The target is a cupin domain-containing protein from Microbacteriaceae.

Target sequence: MSHGDVQLESENFRVTQWVLQPEEEIPLHLHEHHYVVVPLVNGTLKVVPTEGDSFELALTKGVAYERSAGAHHVVGNAGSEELRFLEVENLHTGLTG

Starting antibody Fv, numbered sequentially along each chain: VH: EVQLLESGGGLVQPGGSLRLSCAASGFTFSDYGMSWVRQAPGKGLEWVSAISWGGATTYYADSVKGRFTISRDNSKNTLYLQMNSLRAEDTAVYYCAKGQTYLDYWGQGTLVTVSS VL: DIQMTQSPSSLSASVGDRVTITCRASQSIFNYLNWYQQKPGKAPKLLIYAASSLRSGVPSRFSGSGSGTDFTLTISSLQPEDFATYYCQQVTIRPPWTFGQGTKVEIK

All structures and binding effects described here are computed, and none has been measured.

## Mutant 1

The starting design, which is the first baseline, receives heavy Q100R, heavy T101S and light Y32W. Heavy Q100 hydrogen-bonds to target E25, while the other two residues rest against target P27. The mutant ranks about level with the baseline and is not kept. Heavy R100 forms a salt bridge with target E25, heavy S101 stays on P27, and light W32 extends to I26 and H29, but these contacts bring no net gain.

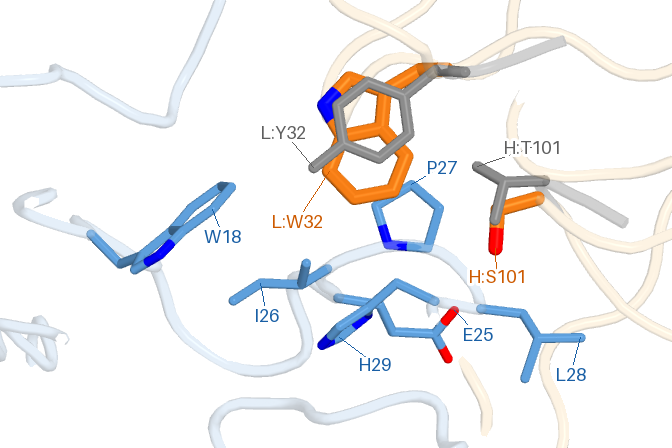
Light Y32W and heavy T101S near target I26, P27 and H29, with old side chains gray, new ones orange and target residues blue. Dashes in these pictures mark polar contacts in a single prediction; the discussion ignores those that don't recur across predictions.

## Mutant 2

Heavy G55K adds a side chain in CDR-H2, where the glycine backbone hydrogen-bonds to target E23. Computed binding goes down sharply, and no reliable complex emerges. Although lysine complements glutamate in charge, this turn probably needs the compactness or backbone freedom of glycine.

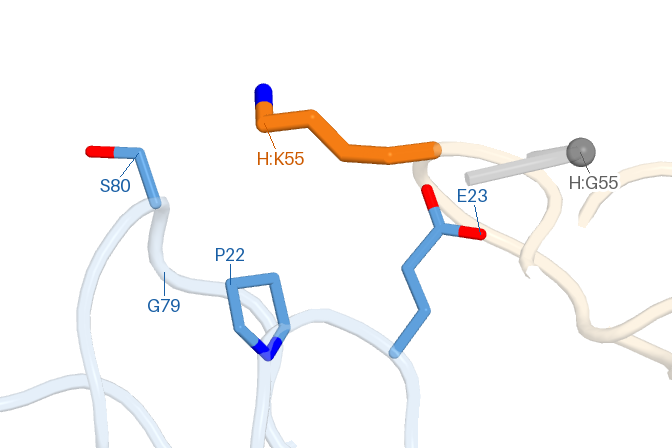
Heavy G55K, overlaid on the baseline pose, near target P22, E23 and G79.

## Mutant 3

Heavy W53D replaces a ring lying against target E23, E25, K46 and G76 to A78, and light S53H changes a residue that grazes target H72. The mutant underperforms badly in silico, with its placement uncertain. Trading a broad aromatic surface for a negative charge near two glutamates is the likelier cause, though the swaps are not separated.

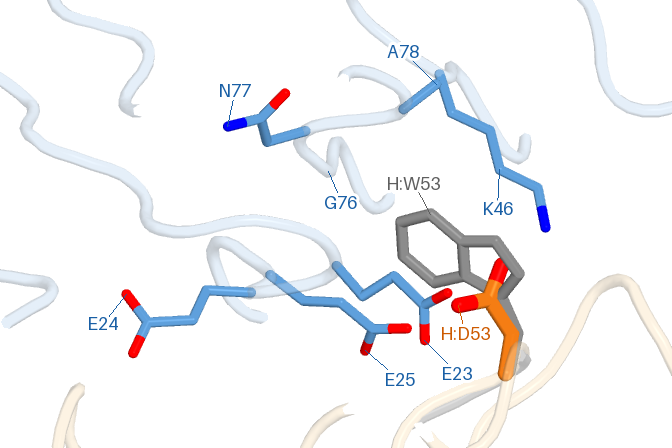
Heavy W53D, overlaid on the baseline pose, beside target E23, E25, K46 and N77.

## Mutant 4

Heavy S52R and T57L remove hydroxyls from residues that hydrogen-bond to target E23 and the target P22 backbone, respectively. The predicted effect is strongly negative, and the binding mode is unresolved. Arginine may crowd the loop around E23, and the leucine side chain cannot form hydrogen bonds.

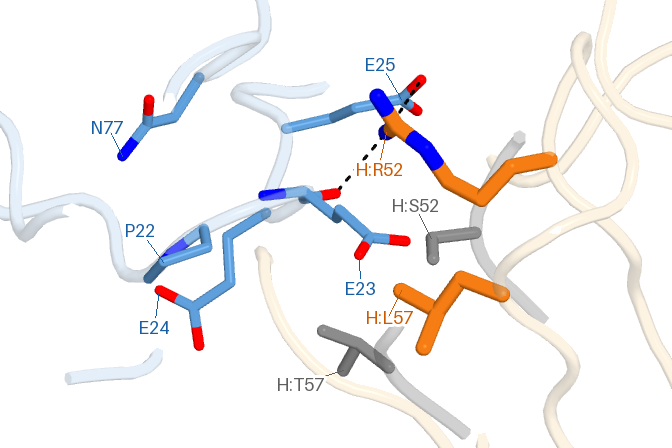
Heavy S52R and T57L near target P22, E23 and E24.

## Mutant 5

Heavy S52Y is combined with light Y49L and I93Q. In the baseline, heavy S52 bonds to target E23, framework residue light Y49 meets L28, and light I93 touches S2, H3 and W18. This combination ranks far worse and yields no dependable structure. Bulk at heavy 52 is again a suspect, but either light swap could contribute.

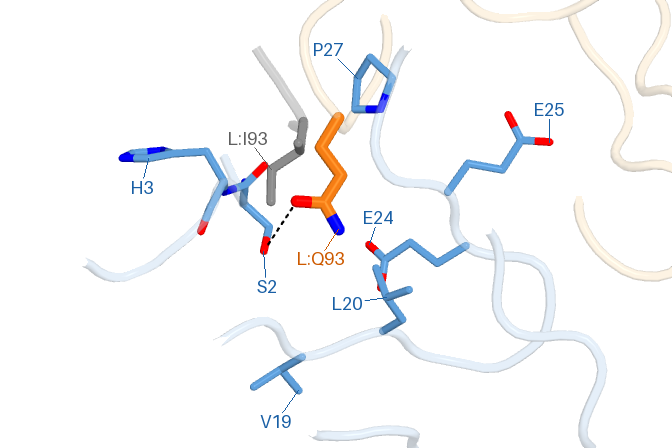
Light I93Q near target S2, H3, L20 and E24.

## Mutant 6

Heavy G54Q alters another glycine whose backbone bonds to target E23, and light Y49N removes the ring against target L28. Computed binding falls steeply, leaving the Fv without a well-defined position. A distorted CDR-H2 turn, poorer cover for the leucine, or both could be responsible.

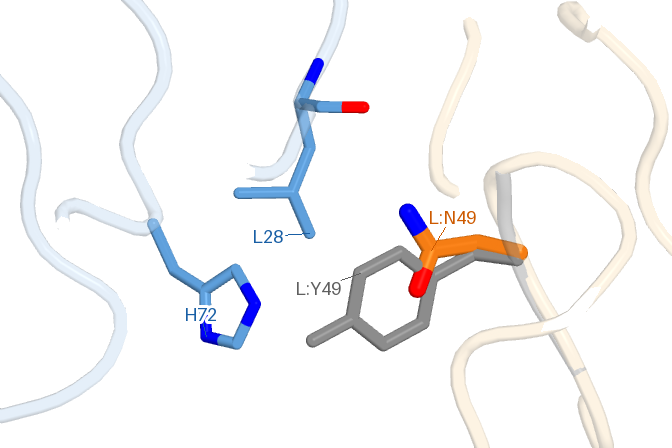
Light Y49N, overlaid on the baseline pose, near target L28 and H72.

## Mutant 7

Heavy Y32F removes the hydroxyl from a ring touching target V48, while light I93E places an acid by target S2, H3 and W18. The predicted effect is neutral, and the baseline stands. Heavy F32 retains V48, suggesting that the hydroxyl is dispensable. Light E93 leaves W18 but hydrogen-bonds to target S2, H3 and the G4 backbone, perhaps offsetting the lost nonpolar contact.

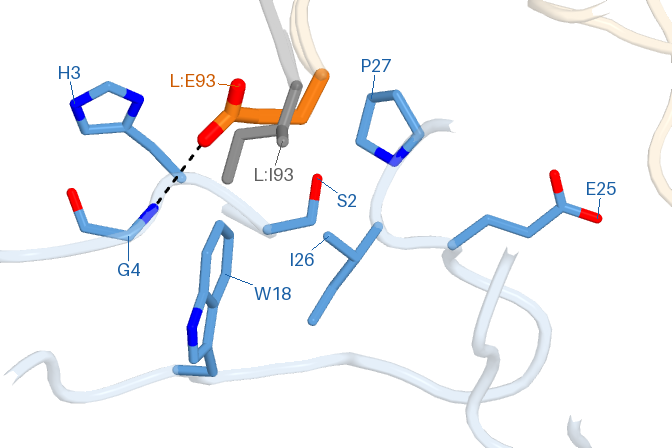
Light I93E near target S2, H3, G4 and W18.

## Mutant 8

The swaps are heavy Y102L, at target L28; light I93L, at target S2, H3 and W18; and light R94Y, at target M1. Together they underperform the baseline in silico. Heavy L102 keeps L28, but light L93 shifts to P27 and light Y94 only brushes M1. A looser hold on the target's N-terminus may explain the decline.

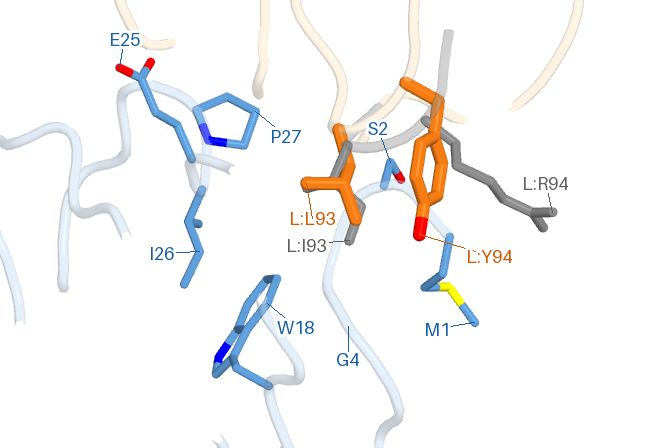
Light I93L and R94Y near target M1, S2, W18 and P27.

## Mutant 9

Heavy T101A trims a CDR-H3 residue that sits against target P27. Computed binding is essentially unchanged, so the swap is not adopted. Alanine still meets the proline, and light I93 picks up target L20. A methyl group appears sufficient at heavy 101.

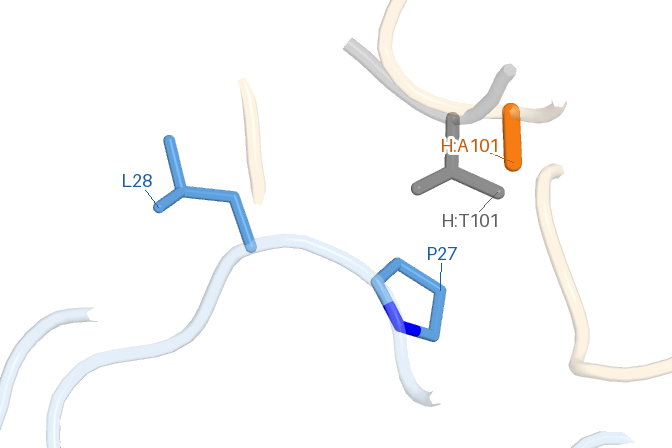
Heavy T101A beside target P27 and L28.

## Mutant 10

Light T92G removes a CDR-L3 side chain that only skims target P27. The mutant ranks better and becomes the baseline. The glycine itself makes only marginal contacts, but light V91 gains a backbone hydrogen bond to target H3 and contact with P27, and light I29 reaches H3. Extra room or flexibility probably lets the light chain settle against the target, even as heavy Q100 loses its hydrogen bond to target E25.

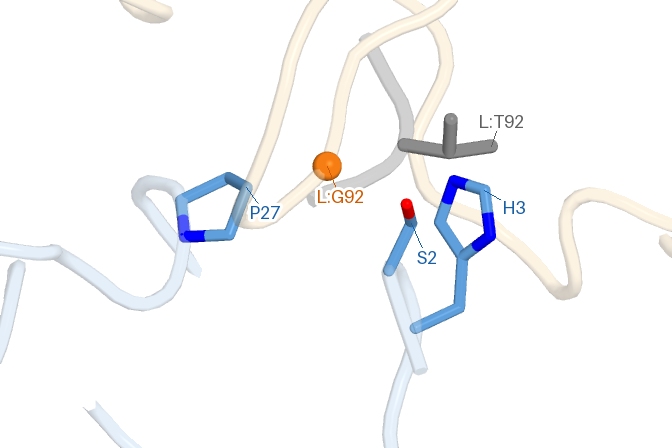
Light T92G near target S2, H3 and P27.

## Mutant 11

Heavy T57R joins light Y32W and R94Y. In the current baseline, heavy T57 bonds to the target P22 backbone, light Y32 touches H3, W18 and P27, and light R94 bonds to the M1 backbone and forms a salt bridge with E24. The predicted effect is positive, and all three swaps are carried forward.

Heavy R57 keeps the P22 bond and lies along target E23 and E24, where positive charge should be welcome. Light W32 adds target S2 and I26, and light Y94 covers M1, S2 and E24. The broader coverage seems to outweigh the loss of the salt bridge and of the target H3 contacts from light I29 and V91. Both light swaps appeared earlier in mutants that brought no gain, so any benefit from them may depend on context.

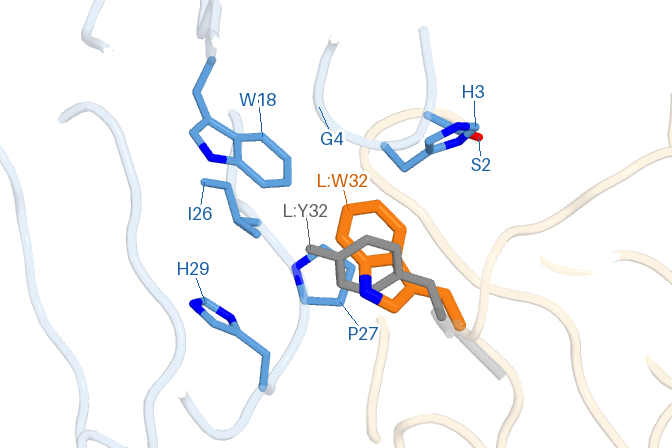
Light Y32W near target S2, H3, W18, I26 and P27.

## Mutant 12

This mutant carries heavy Y32I, heavy R57Q and light I93H. Heavy Y32 meets target V48, and heavy R57 spans P22 to E24. Light I93 now pairs backbone to backbone with target S2 and touches W18, L20 and E24. The result ranks much worse. Heavy Q57 preserves the contacts without the charge, whereas heavy I32 and light H93 make only faint contact, and light W32 loses target S2 and H3. Poorer packing in both chains is a plausible cause.

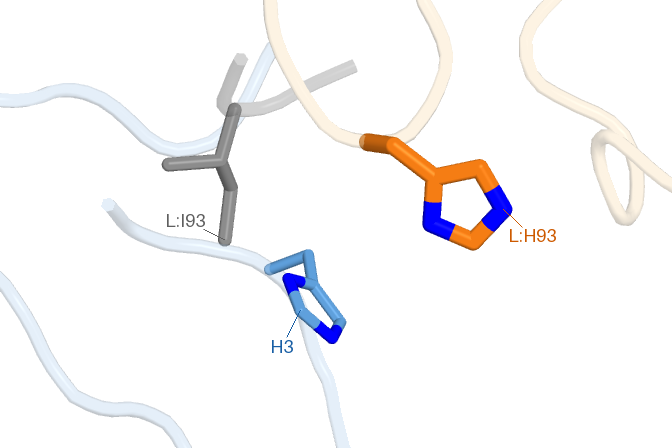
Light I93H near target H3, with the baseline binder overlaid on the mutant's pose.

## Mutant 13

Heavy S52T, heavy T101A and light F30W change residues that contact target E23, P27 and H3, respectively. The mutant performs on a par with the baseline in silico and is set aside. Heavy T52 keeps the E23 hydrogen bond, consistent with a preference for a small hydroxyl side chain, and heavy A101 keeps P27. Light W30 spreads onto target G4, V6, T16 and W18 without improving the overall result.

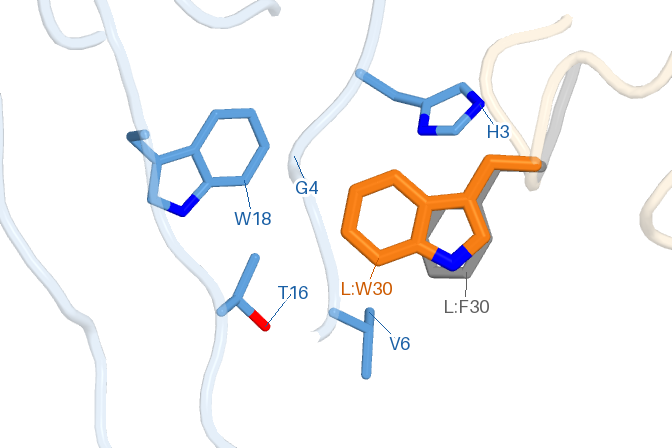
Light F30W near target H3, G4, V6, T16 and W18.

## Mutant 14

Light F30S, I93L and Y94D replace residues touching, in turn, target H3; S2, W18, L20 and E24; and M1, S2 and E24. Computed binding goes down. Light S30 makes no lasting contact, L93 loses the backbone pairing and rests on target W18 and P27, and D94 scarcely reaches the N-terminus. Heavy D31 also loses its salt bridge to target K46. The lost aromatic cover and an added acid near target E24 may both be costly.

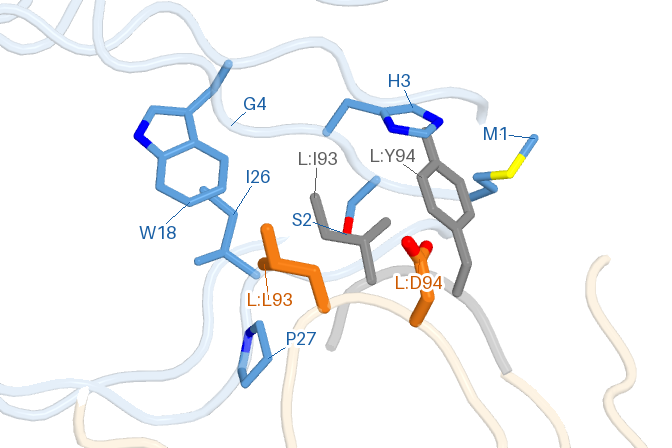
Light I93L and Y94D near target M1, S2, W18 and P27.

## Mutant 15

Heavy D31E lengthens by one methylene a CDR-H1 residue that has a salt bridge and a backbone hydrogen bond to target K46 and a hydrogen bond to target S54. Its predicted effect is severely negative. Glutamate retains the hydrogen bonds but loses the salt bridge and packing with K46, and light I93 parts from target L20 and E24. Heavy Q100 regains its bond to target E25, which evidently does not compensate. The K46 site appears to need the shorter reach of aspartate as well as its charge.

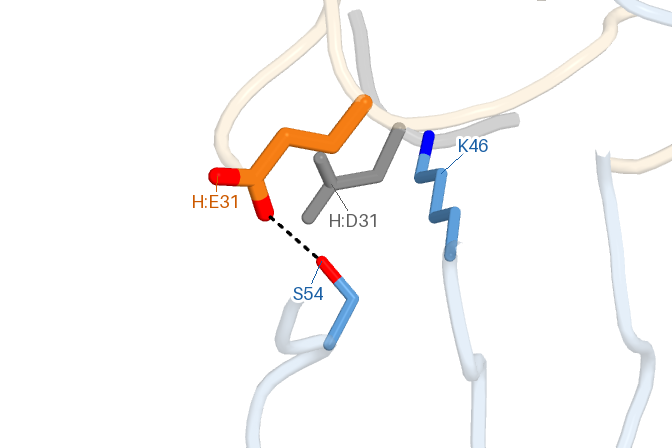
Heavy D31E beside target K46 and S54.

## Mutant 16

Heavy R57G removes the side chain along target P22 to E24, and light W32P replaces the ring against target S2, H3, W18, I26 and P27. The pair underperforms by a wide margin in silico. Heavy G57 merely grazes target E23, and light P32 hardly reaches P27 and L28. Both sites lose most of their contact, and proline may also distort CDR-L1.

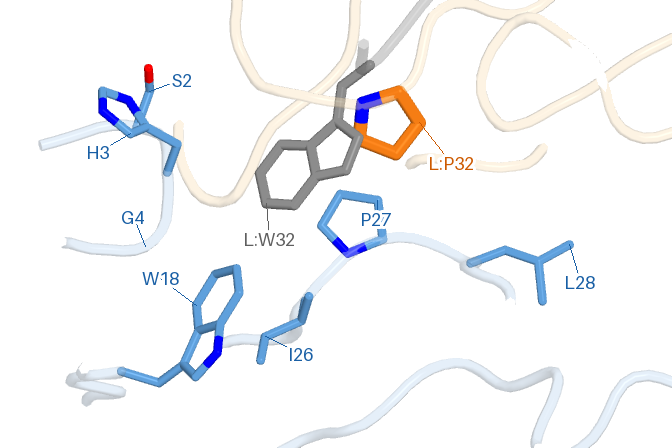
Light W32P near target H3, W18, I26 and P27.

## Mutant 17

Heavy A56K changes a residue that touches target E23 and bonds to it through the backbone, while heavy Y102S shrinks the side chain on target L28. Computed binding goes up, and both swaps are kept. The two positions retain their contacts. Light W32 and Y49 gain target H29 and light I29 regains H3, although light W32 loses S2. Lysine may complement the acidic patch without forming a salt bridge, and serine may let the light chain approach H29, but neither swap is tested alone.

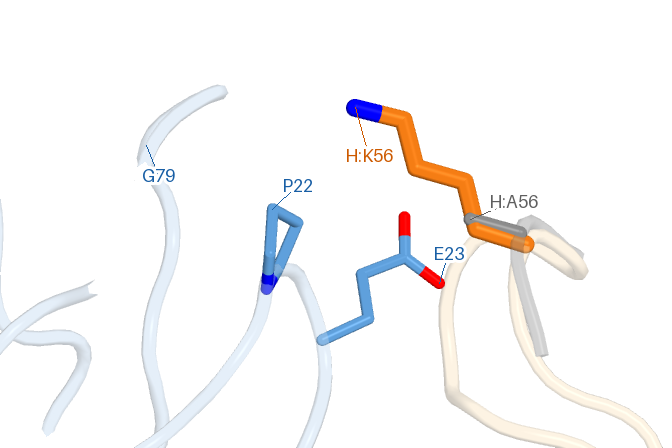
Heavy A56K near target P22, E23 and G79.

## What the predictions favor

Mutant 17 is the best design overall, ranking far better than the start with a confidently modelled interface. It carries heavy A56K, T57R and Y102S and light Y32W, T92G and R94Y.

Final sequence: VH: EVQLLESGGGLVQPGGSLRLSCAASGFTFSDYGMSWVRQAPGKGLEWVSAISWGGKRTYYADSVKGRFTISRDNSKNTLYLQMNSLRAEDTAVYYCAKGQTSLDYWGQGTLVTVSS VL: DIQMTQSPSSLSASVGDRVTITCRASQSIFNWLNWYQQKPGKAPKLLIYAASSLRSGVPSRFSGSGSGTDFTLTISSLQPEDFATYYCQQVGIYPPWTFGQGTKVEIK

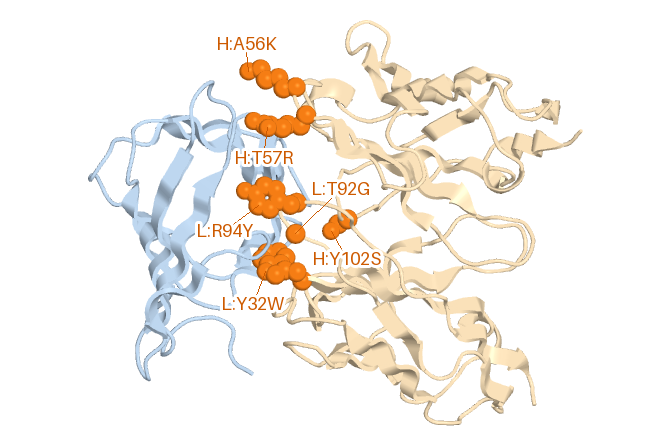
The whole final complex, with the target pale blue, the binder pale orange and side chains that differ from the start as orange spheres.

Around target E23, the predictions favor a compact CDR-H2 with serine or threonine at heavy 52, tryptophan at 53 and glycines at 54 and 55. Positive charge is accommodated at heavy 56 and 57. Target K46 is best served by aspartate at heavy 31, and target V48 by an aromatic ring at heavy 32. Small residues suffice at heavy 101 and 102, against target P27 and L28.

Across the target's N-terminus, W18 and I26 to H29, the preferred light chain has aromatics at 30, 32, 49 and 94, glycine at 92 and isoleucine at 93, although glutamate at 93 is tolerated in the starting background. Apart from the glycine, these preferences rest on combined swaps.

The clearest changes to avoid are lysine at heavy 55 and glutamate at heavy 31, each strongly unfavorable in silico by itself. Combined swaps also argue against bulk at heavy 52 or 54, an acid at heavy 53, leucine or histidine at light 93, and stripping the light chain of its aromatic cover. Neither added contacts nor a well-matched charge guarantees better predicted binding, because the side chain must also fit the site.